# A helical minibinder against a GFA family protein

The target is a GFA family protein from Noviherbaspirillum, possibly a single domain of it. Its binding site lies mostly on strands, where hydrophobic side chains sit among several arginines, and extends to an acidic C-terminus.

Target sequence: MSLFTYRGGCGCGAISVEAALCNDASRYRPRACDCSFCTRHGAAYLSDAEGRLVIRAEGHDSLRRYRQGSGNAECLFCGRCGVLASMVCRIDGRLRGTLNSRTLDEMAAFGDPARVSPKMLSVEEKMERWRQMWFGNVIIDAD

Starting binder, 70 residues: SSNYDLNTLEGAQEYFKDYLKNFRRRLRRIGARDPEARRRLPQNLFDFYDFFRDQFGDEFDAFAREYMSQ

This is the structural model for those sequences.
Amino acid sequence: MSLFTYRGGCGCGAISVEAALCNDASRYRPRACDCSFCTRHGAAYLSDAEGRLVIRAEGHDSLRRYRQGSGNAECLFCGRCGVLASMVCRIDGRLRGTLNSRTLDEMAAFGDPARVSPKMLSVEEKMERWRQMWFGNVIIDAD
Amino acid sequence: SSNYDLNTLEGAQEYFKDYLKNFRRRLRRIGARDPEARRRLPQNLFDFYDFFRDQFGDEFDAFAREYMSQ
């Protein structure tokens, strides 16, 4: 099955991202989490369980990680310019992730972000949603 | 790493081979200064293997097994 590939990165170029989706951009509405951390970053997350996500970091210490809340998910930032690129979590031995759509060059081709409130869910409920919704094929090339 | 077309079998094979070729150097560069990053390198390798095998099937799998034995 052919995938629709979209590219982007942080503000300074040290982090690049590539998302391969089962549908074109117009079929997706990024999810704007209303928790204080995500609103401070202006983040709106994009994923496709059958798609693929590649995150690359160029240079020494250009990828920074922050483990928030219960420590189940890791936020991935550019260590130079501070842009939030992604959140990832290992579920049943498999790396899963969601992309901050604000990093995409063609962000305007996507639907308008829709507000979501994951904070109302238990850890187990969040992980089940991530298993179902987040990218199921993720690699991070960042030493 | 930015030169590989990961949507092709050939690009995936070259990317995976290049990552393996440099695996020991990457591990040595991290050293003891970042134990979490050091633990993540083997996990990344499995993630790359799964990523490409899921996309390209047995042809990638056979390639990867051969090169991992070197």

Every gain, loss or neutral effect described here is a computational estimate, as is every structure, and none was measured.

In the starting model, binder helix 2 laid F48 and F51 against the target's C-terminal strand around I139, while D47 and D54 paired with target R90 and R94, respectively. Helix 1 reached target D141 and D143. Each variant was made from, and compared with, the working design, meaning the best one up to that point.

## The acidic terminus and the R90 patch

Y19->N altered a binder helix 1 tyrosine that only grazed target D141. Predicted affinity was lower, and the variant could not be placed reliably on the target. So light a contact hardly explains this, though the ring may have supported the binder's own fold.

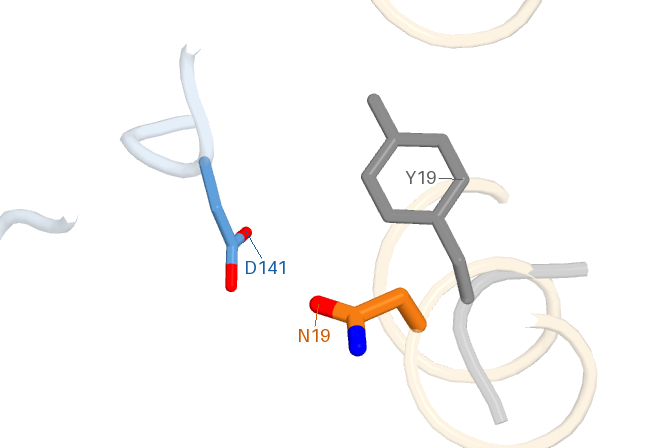
Y19->N overlaid on the earlier pose near target D141, with the old side chain gray, the new one orange and target residues blue, as in all close-ups. Only one of the repeated predictions is pictured each time, with dashes for its possible hydrogen bonds; some don't hold up in repeat predictions, and the text doesn't count them.

D47->I replaced the helix 2 aspartate that formed a salt bridge with target R90 and rested against L95. The modelled interface deteriorated, leaving no dependable pose. Isoleucine might suit L95, but it offers the arginine no countercharge.

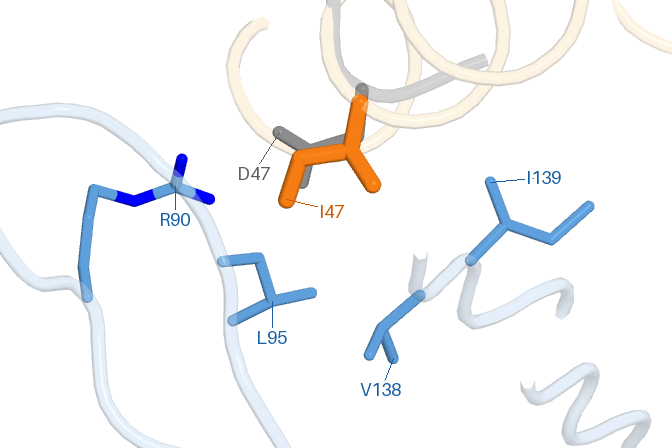
D47->I overlaid on the earlier pose, with target R90, L95, V138 and I139.

N22->R changed a helix 1 residue that had no persistent contact with the target. Predicted affinity was much higher, and this variant became the working design. R22 formed a salt bridge with target D141, despite coming near the positive R56. Elsewhere, the backbone of binder F51 gained a hydrogen bond to target R52, while binder E36 lost its salt bridge with R67. The longer, positive side chain probably helped by reaching a carboxylate that asparagine had left alone.

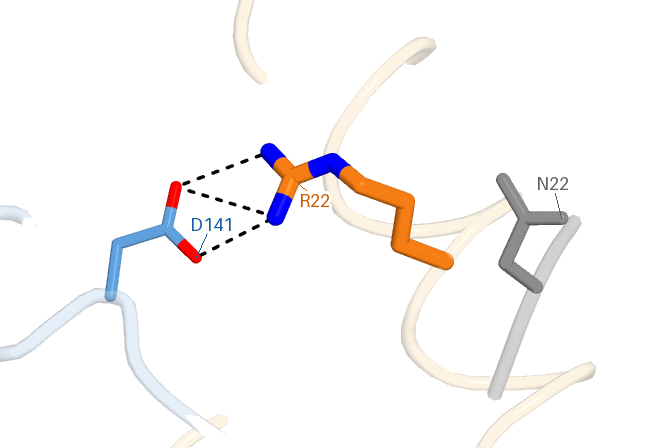
N22->R beside target D141.

D47->I was tried again with R22 in place, where the aspartate still engaged target R90 and L95. Predicted affinity came out far lower, once more without a credible pose. The new salt bridge on helix 1 apparently could not substitute for the one on helix 2.

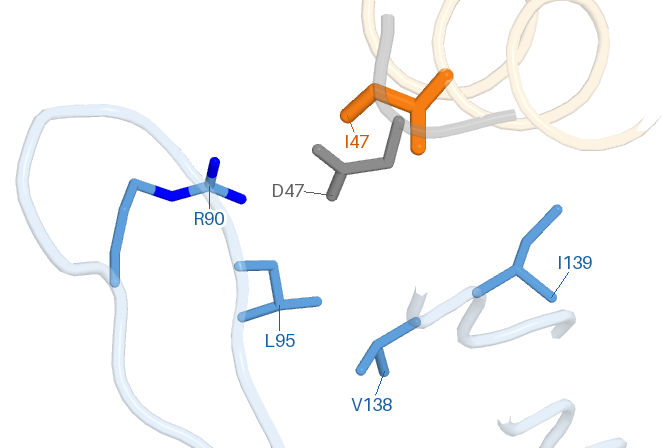
D47->I with target R90, L95, V138 and I139.

D47->G removed the same side chain, the partner of R90 and L95, altogether. The modelled interface deteriorated sharply. Glycine merely brushed target I139. Binder N7 gained a hydrogen bond to target R52, but the F51 backbone lost its own, and binder Q43 and F48 drew away from R90 and I140, respectively. Loss of the charge was a likely cause, perhaps compounded by glycine's poor helix propensity.

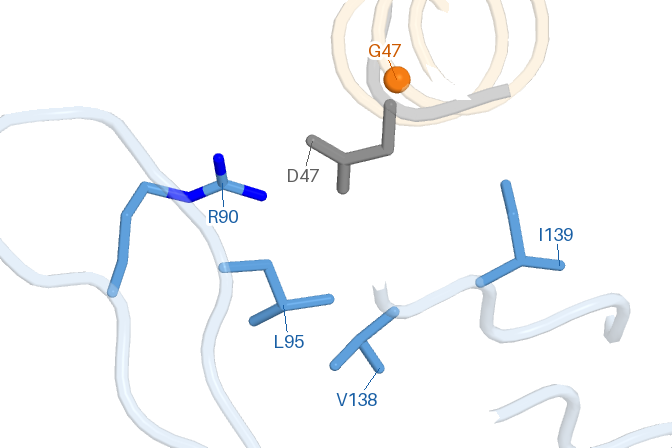
D47->G with target R90, L95, V138 and I139.

D47->L put leucine in place of the aspartate facing R90 and L95. Predicted affinity was again much lower, and no trustworthy placement emerged. Because leucine favors helices, the simplest explanation for all the position 47 results was the missing carboxylate. The working design kept D47.

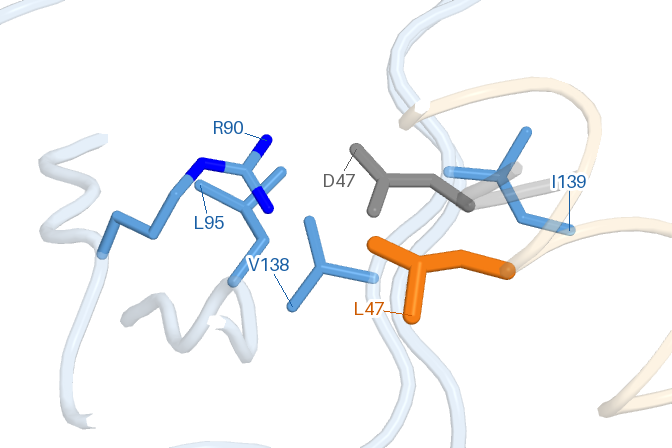
D47->L with target R90, L95, V138 and I139.

## The N-terminal loop and the strand bearing R52 and V54

L6->H changed a leucine in the binder's N-terminal loop that lightly touched target E18 and V54. The modelled interface deteriorated badly, and the binder's position became uncertain. A polar ring may be a poor neighbor for valine, although such faint contacts do not account for the size of the effect.

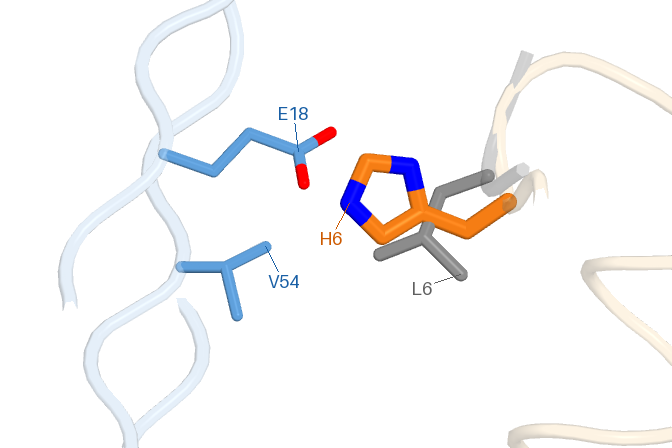
L6->H overlaid on the earlier pose, with target E18 and V54.

L6->Y gave that leucine's place beside E18 and V54 to a larger ring. Predicted affinity was lower. Yet tyrosine lay against both residues and hydrogen-bonded to E18, so the contacts did not explain the loss. Taken with histidine, it suggested that this loop position accommodates rings poorly.

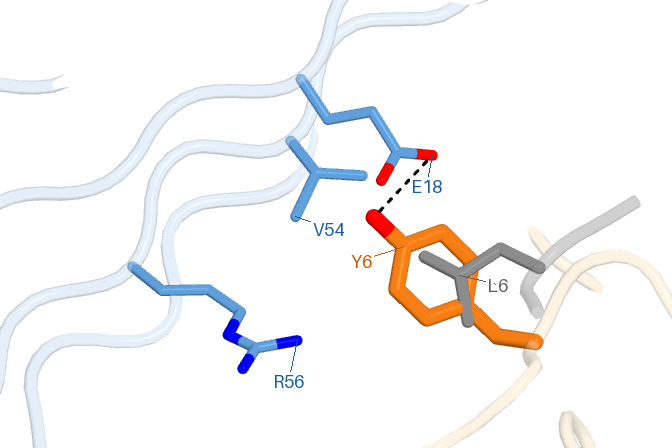
L6->Y with target E18, V54 and R56.

Q55->L replaced a helix 2 glutamine that lay against target R52. A large deterioration of the modelled interface followed. Leucine still touched R52, but the binder shifted, losing the F51 backbone hydrogen bond to R52 and the contact between binder Q43 and target R90. Glutamine's amide can accept a hydrogen bond from arginine, as it did in the starting model, and may have helped hold the helix in register.

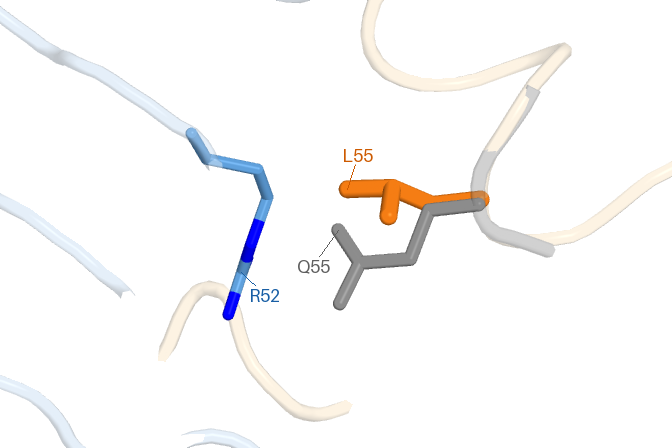
Q55->L beside target R52.

## The C-terminal strand and the rim

F48->H changed the helix 2 phenylalanine that covered target I139, I140 and D141. The modelled interface improved, and the variant became the working design, now carrying N22->R/F48->H. Of those residues, H48 retained only I139, which binder Y15 now also touched. Binder R26 stopped resting against D143, and binder R39 and R40 came near the like-charged target R67. These mixed changes gave no clear explanation, but a smaller, more polar ring may fit better beside D141.

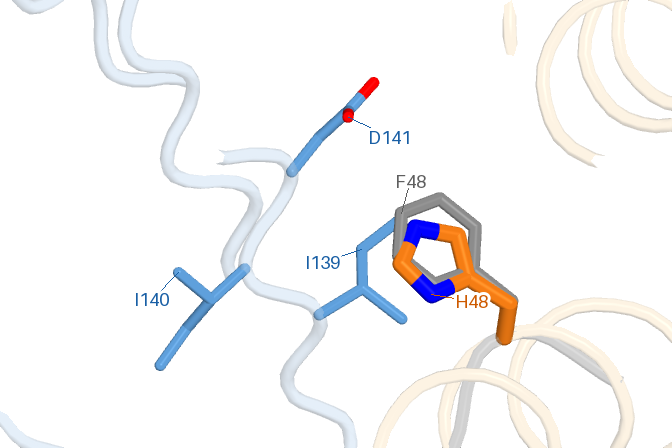
F48->H with target I139, I140 and D141.

K21->R exchanged positive side chains at a helix 1 position with no lasting target contact. Predicted affinity was essentially unchanged, and K21 stayed. Arginine found no partner either, which suggested that its benefit at neighboring position 22 depended on facing D141.

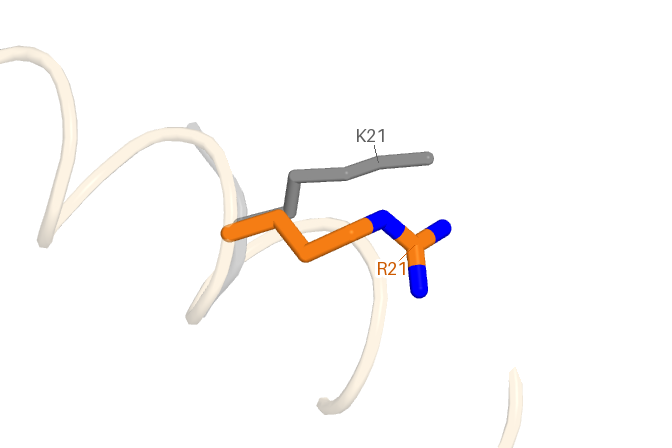
K21->R, with no target residue close enough to be drawn.

L6->I returned to the loop leucine, which in this working design sat against target V54. The modelled interface held about level, and L6 was retained. Isoleucine only skimmed V54 and R56, and binder N7 lost a hydrogen bond to target T5. An aliphatic side chain of the same size seemed acceptable where rings had not been.

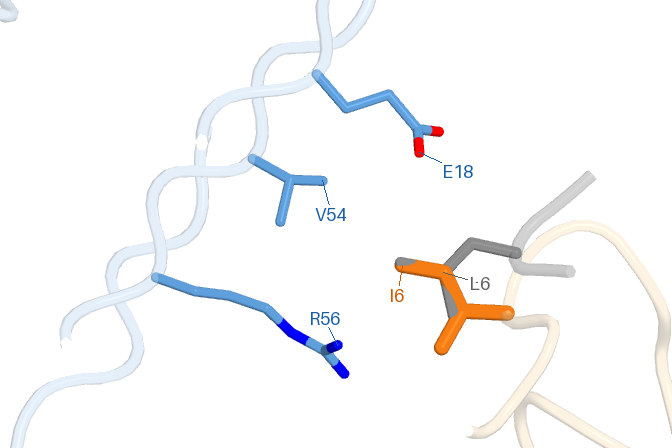
L6->I with target E18, V54 and R56.

D50->L replaced a helix 2 aspartate that had no regular partner on the target. It made little difference to predicted affinity and was not adopted. Leucine grazed target R94 and binder Y15 settled against D141, while the hydrogen bonds from binder N7 to T5 and from the F51 backbone to R52 disappeared. Unlike D47, this aspartate had no salt bridge to lose, which probably made it dispensable.

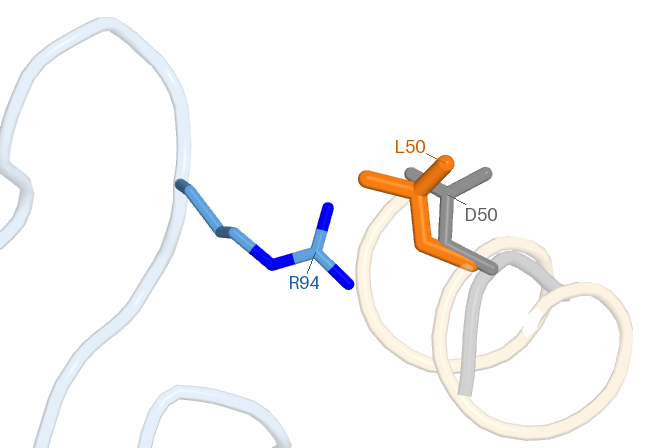
D50->L near target R94.

N44->G removed a helix 2 side chain that hydrogen-bonded to the backbone of target I140. The modelled interface neither improved nor deteriorated appreciably, so N44 remained. Glycine made no stable contact. Binder Y19 came to rest on D141, Y15 left I139, and R39 moved away from target R67. The hydrogen bond was either worth little or offset by these adjustments.

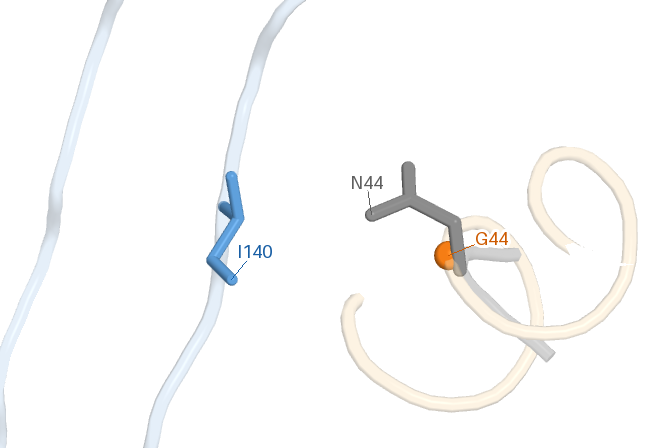
N44->G beside target I140.

## Helix 1 around D141

R26->Y replaced a binder arginine that formed a salt bridge with target D141 and a hydrogen bond to the A142 backbone. Predicted affinity was lower. Tyrosine gave up both and leaned against target H60 instead, while binder R39 withdrew from R67. The ring contact apparently did not repay the loss of a positive charge at the acidic terminus.

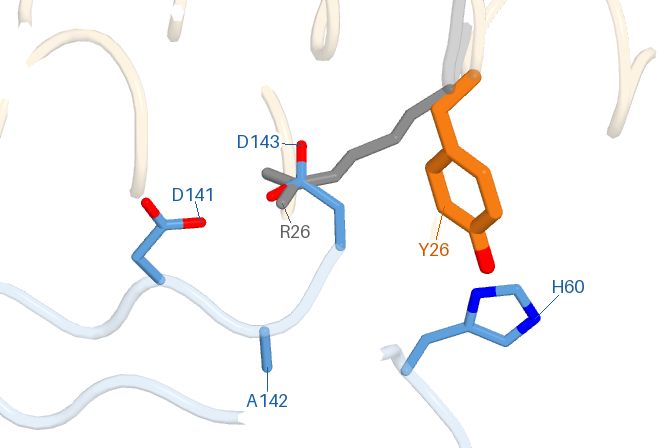
R26->Y with target H60, D141, A142 and D143.

Y15->K changed the binder tyrosine that lay on target I139 and hydrogen-bonded to D141. The modelled interface deteriorated. Lysine made a salt bridge with D141, but it approached the positive R56 and left I139. Binder F52 also lost I139, and N44 lost its bond to the I140 backbone. With R22 and R26 already serving D141, further charge was probably worth less than the ring's hydrophobic contact.

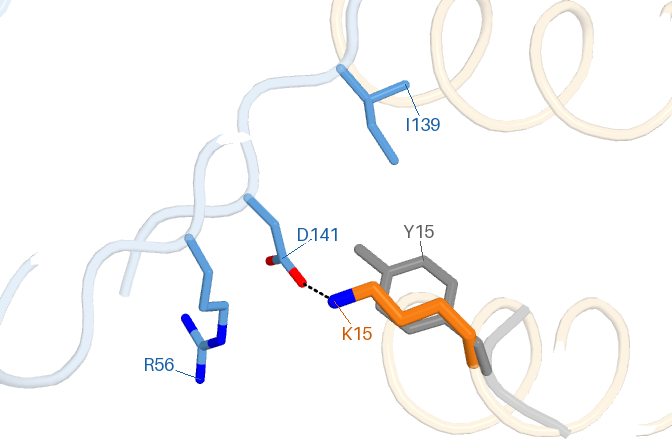
Y15->K with target R56, I139 and D141.

## The periphery

N7->H replaced the binder loop asparagine that hydrogen-bonded to target T5. Predicted affinity stayed about the same, and the working design kept N7. Histidine bonded to target E18 instead, the backbone of binder S1 bonded to target E58, and Y15 lost contact with I139. Trading one peripheral hydrogen bond for another seemed roughly neutral.

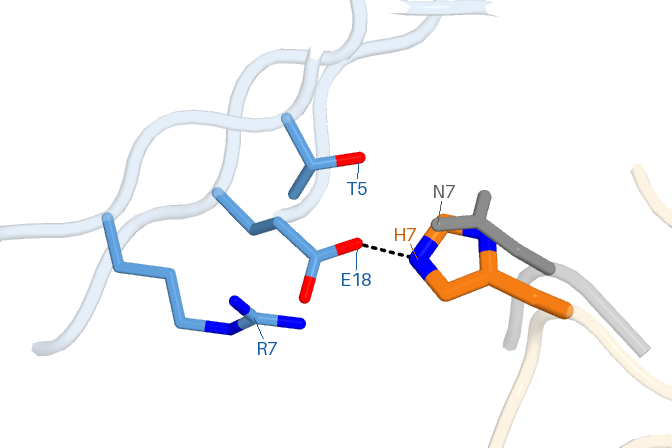
N7->H with target T5, R7 and E18.

E66->A trimmed a glutamate on binder helix 3 that made no sustained contact with the target. The modelled interface was practically unaffected, and the replacement was not carried forward. Alanine was equally out of contact, as expected for a position away from the site.

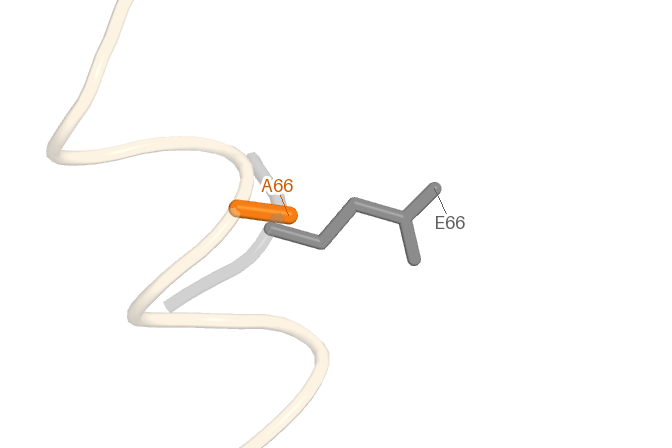
E66->A, with no target residue near enough to be shown.

## What the target asks of a binder

The best design overall was the starting sequence with N22->R/F48->H. Its predicted affinity was much higher than that of the start, and its interface was modelled with confidence.

Final binder: SSNYDLNTLEGAQEYFKDYLKRFRRRLRRIGARDPEARRRLPQNLFDHYDFFRDQFGDEFDAFAREYMSQ

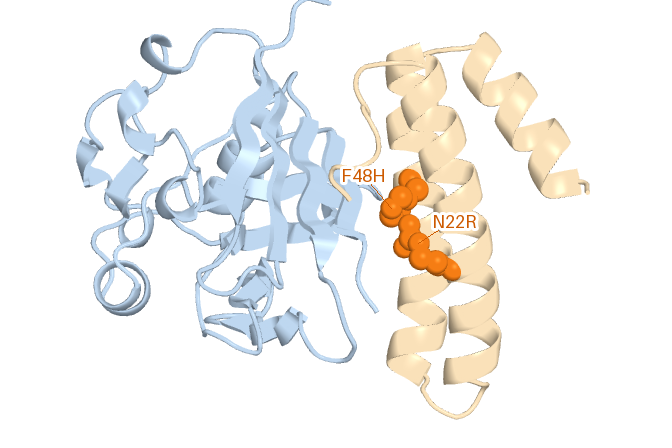
The whole final complex, with the target pale blue, the binder pale orange and the side chains that differ from the start as orange spheres.

The predictions favored charges matched to specific partners: aspartate at binder position 47 for target R90, and arginines at 22 and 26 for D141. Around target I139, they preferred tyrosine to lysine at 15 and histidine to phenylalanine at 48. They also favored glutamine at 55 beside R52, leucine or isoleucine at 6 beside V54, and keeping Y19. Binder F51, spread across target R52, V54 and N137 to I139, looked central, and D54 paired with R94, but neither was varied. Positions 7, 21, 44, 50 and 66 tolerated the replacements tried.

The models argued against uncharged residues at 47, hydrophobic substitutes for the polar side chains at 26 and 55, rings at 6, and trading the tyrosine ring at 15 for another salt bridge.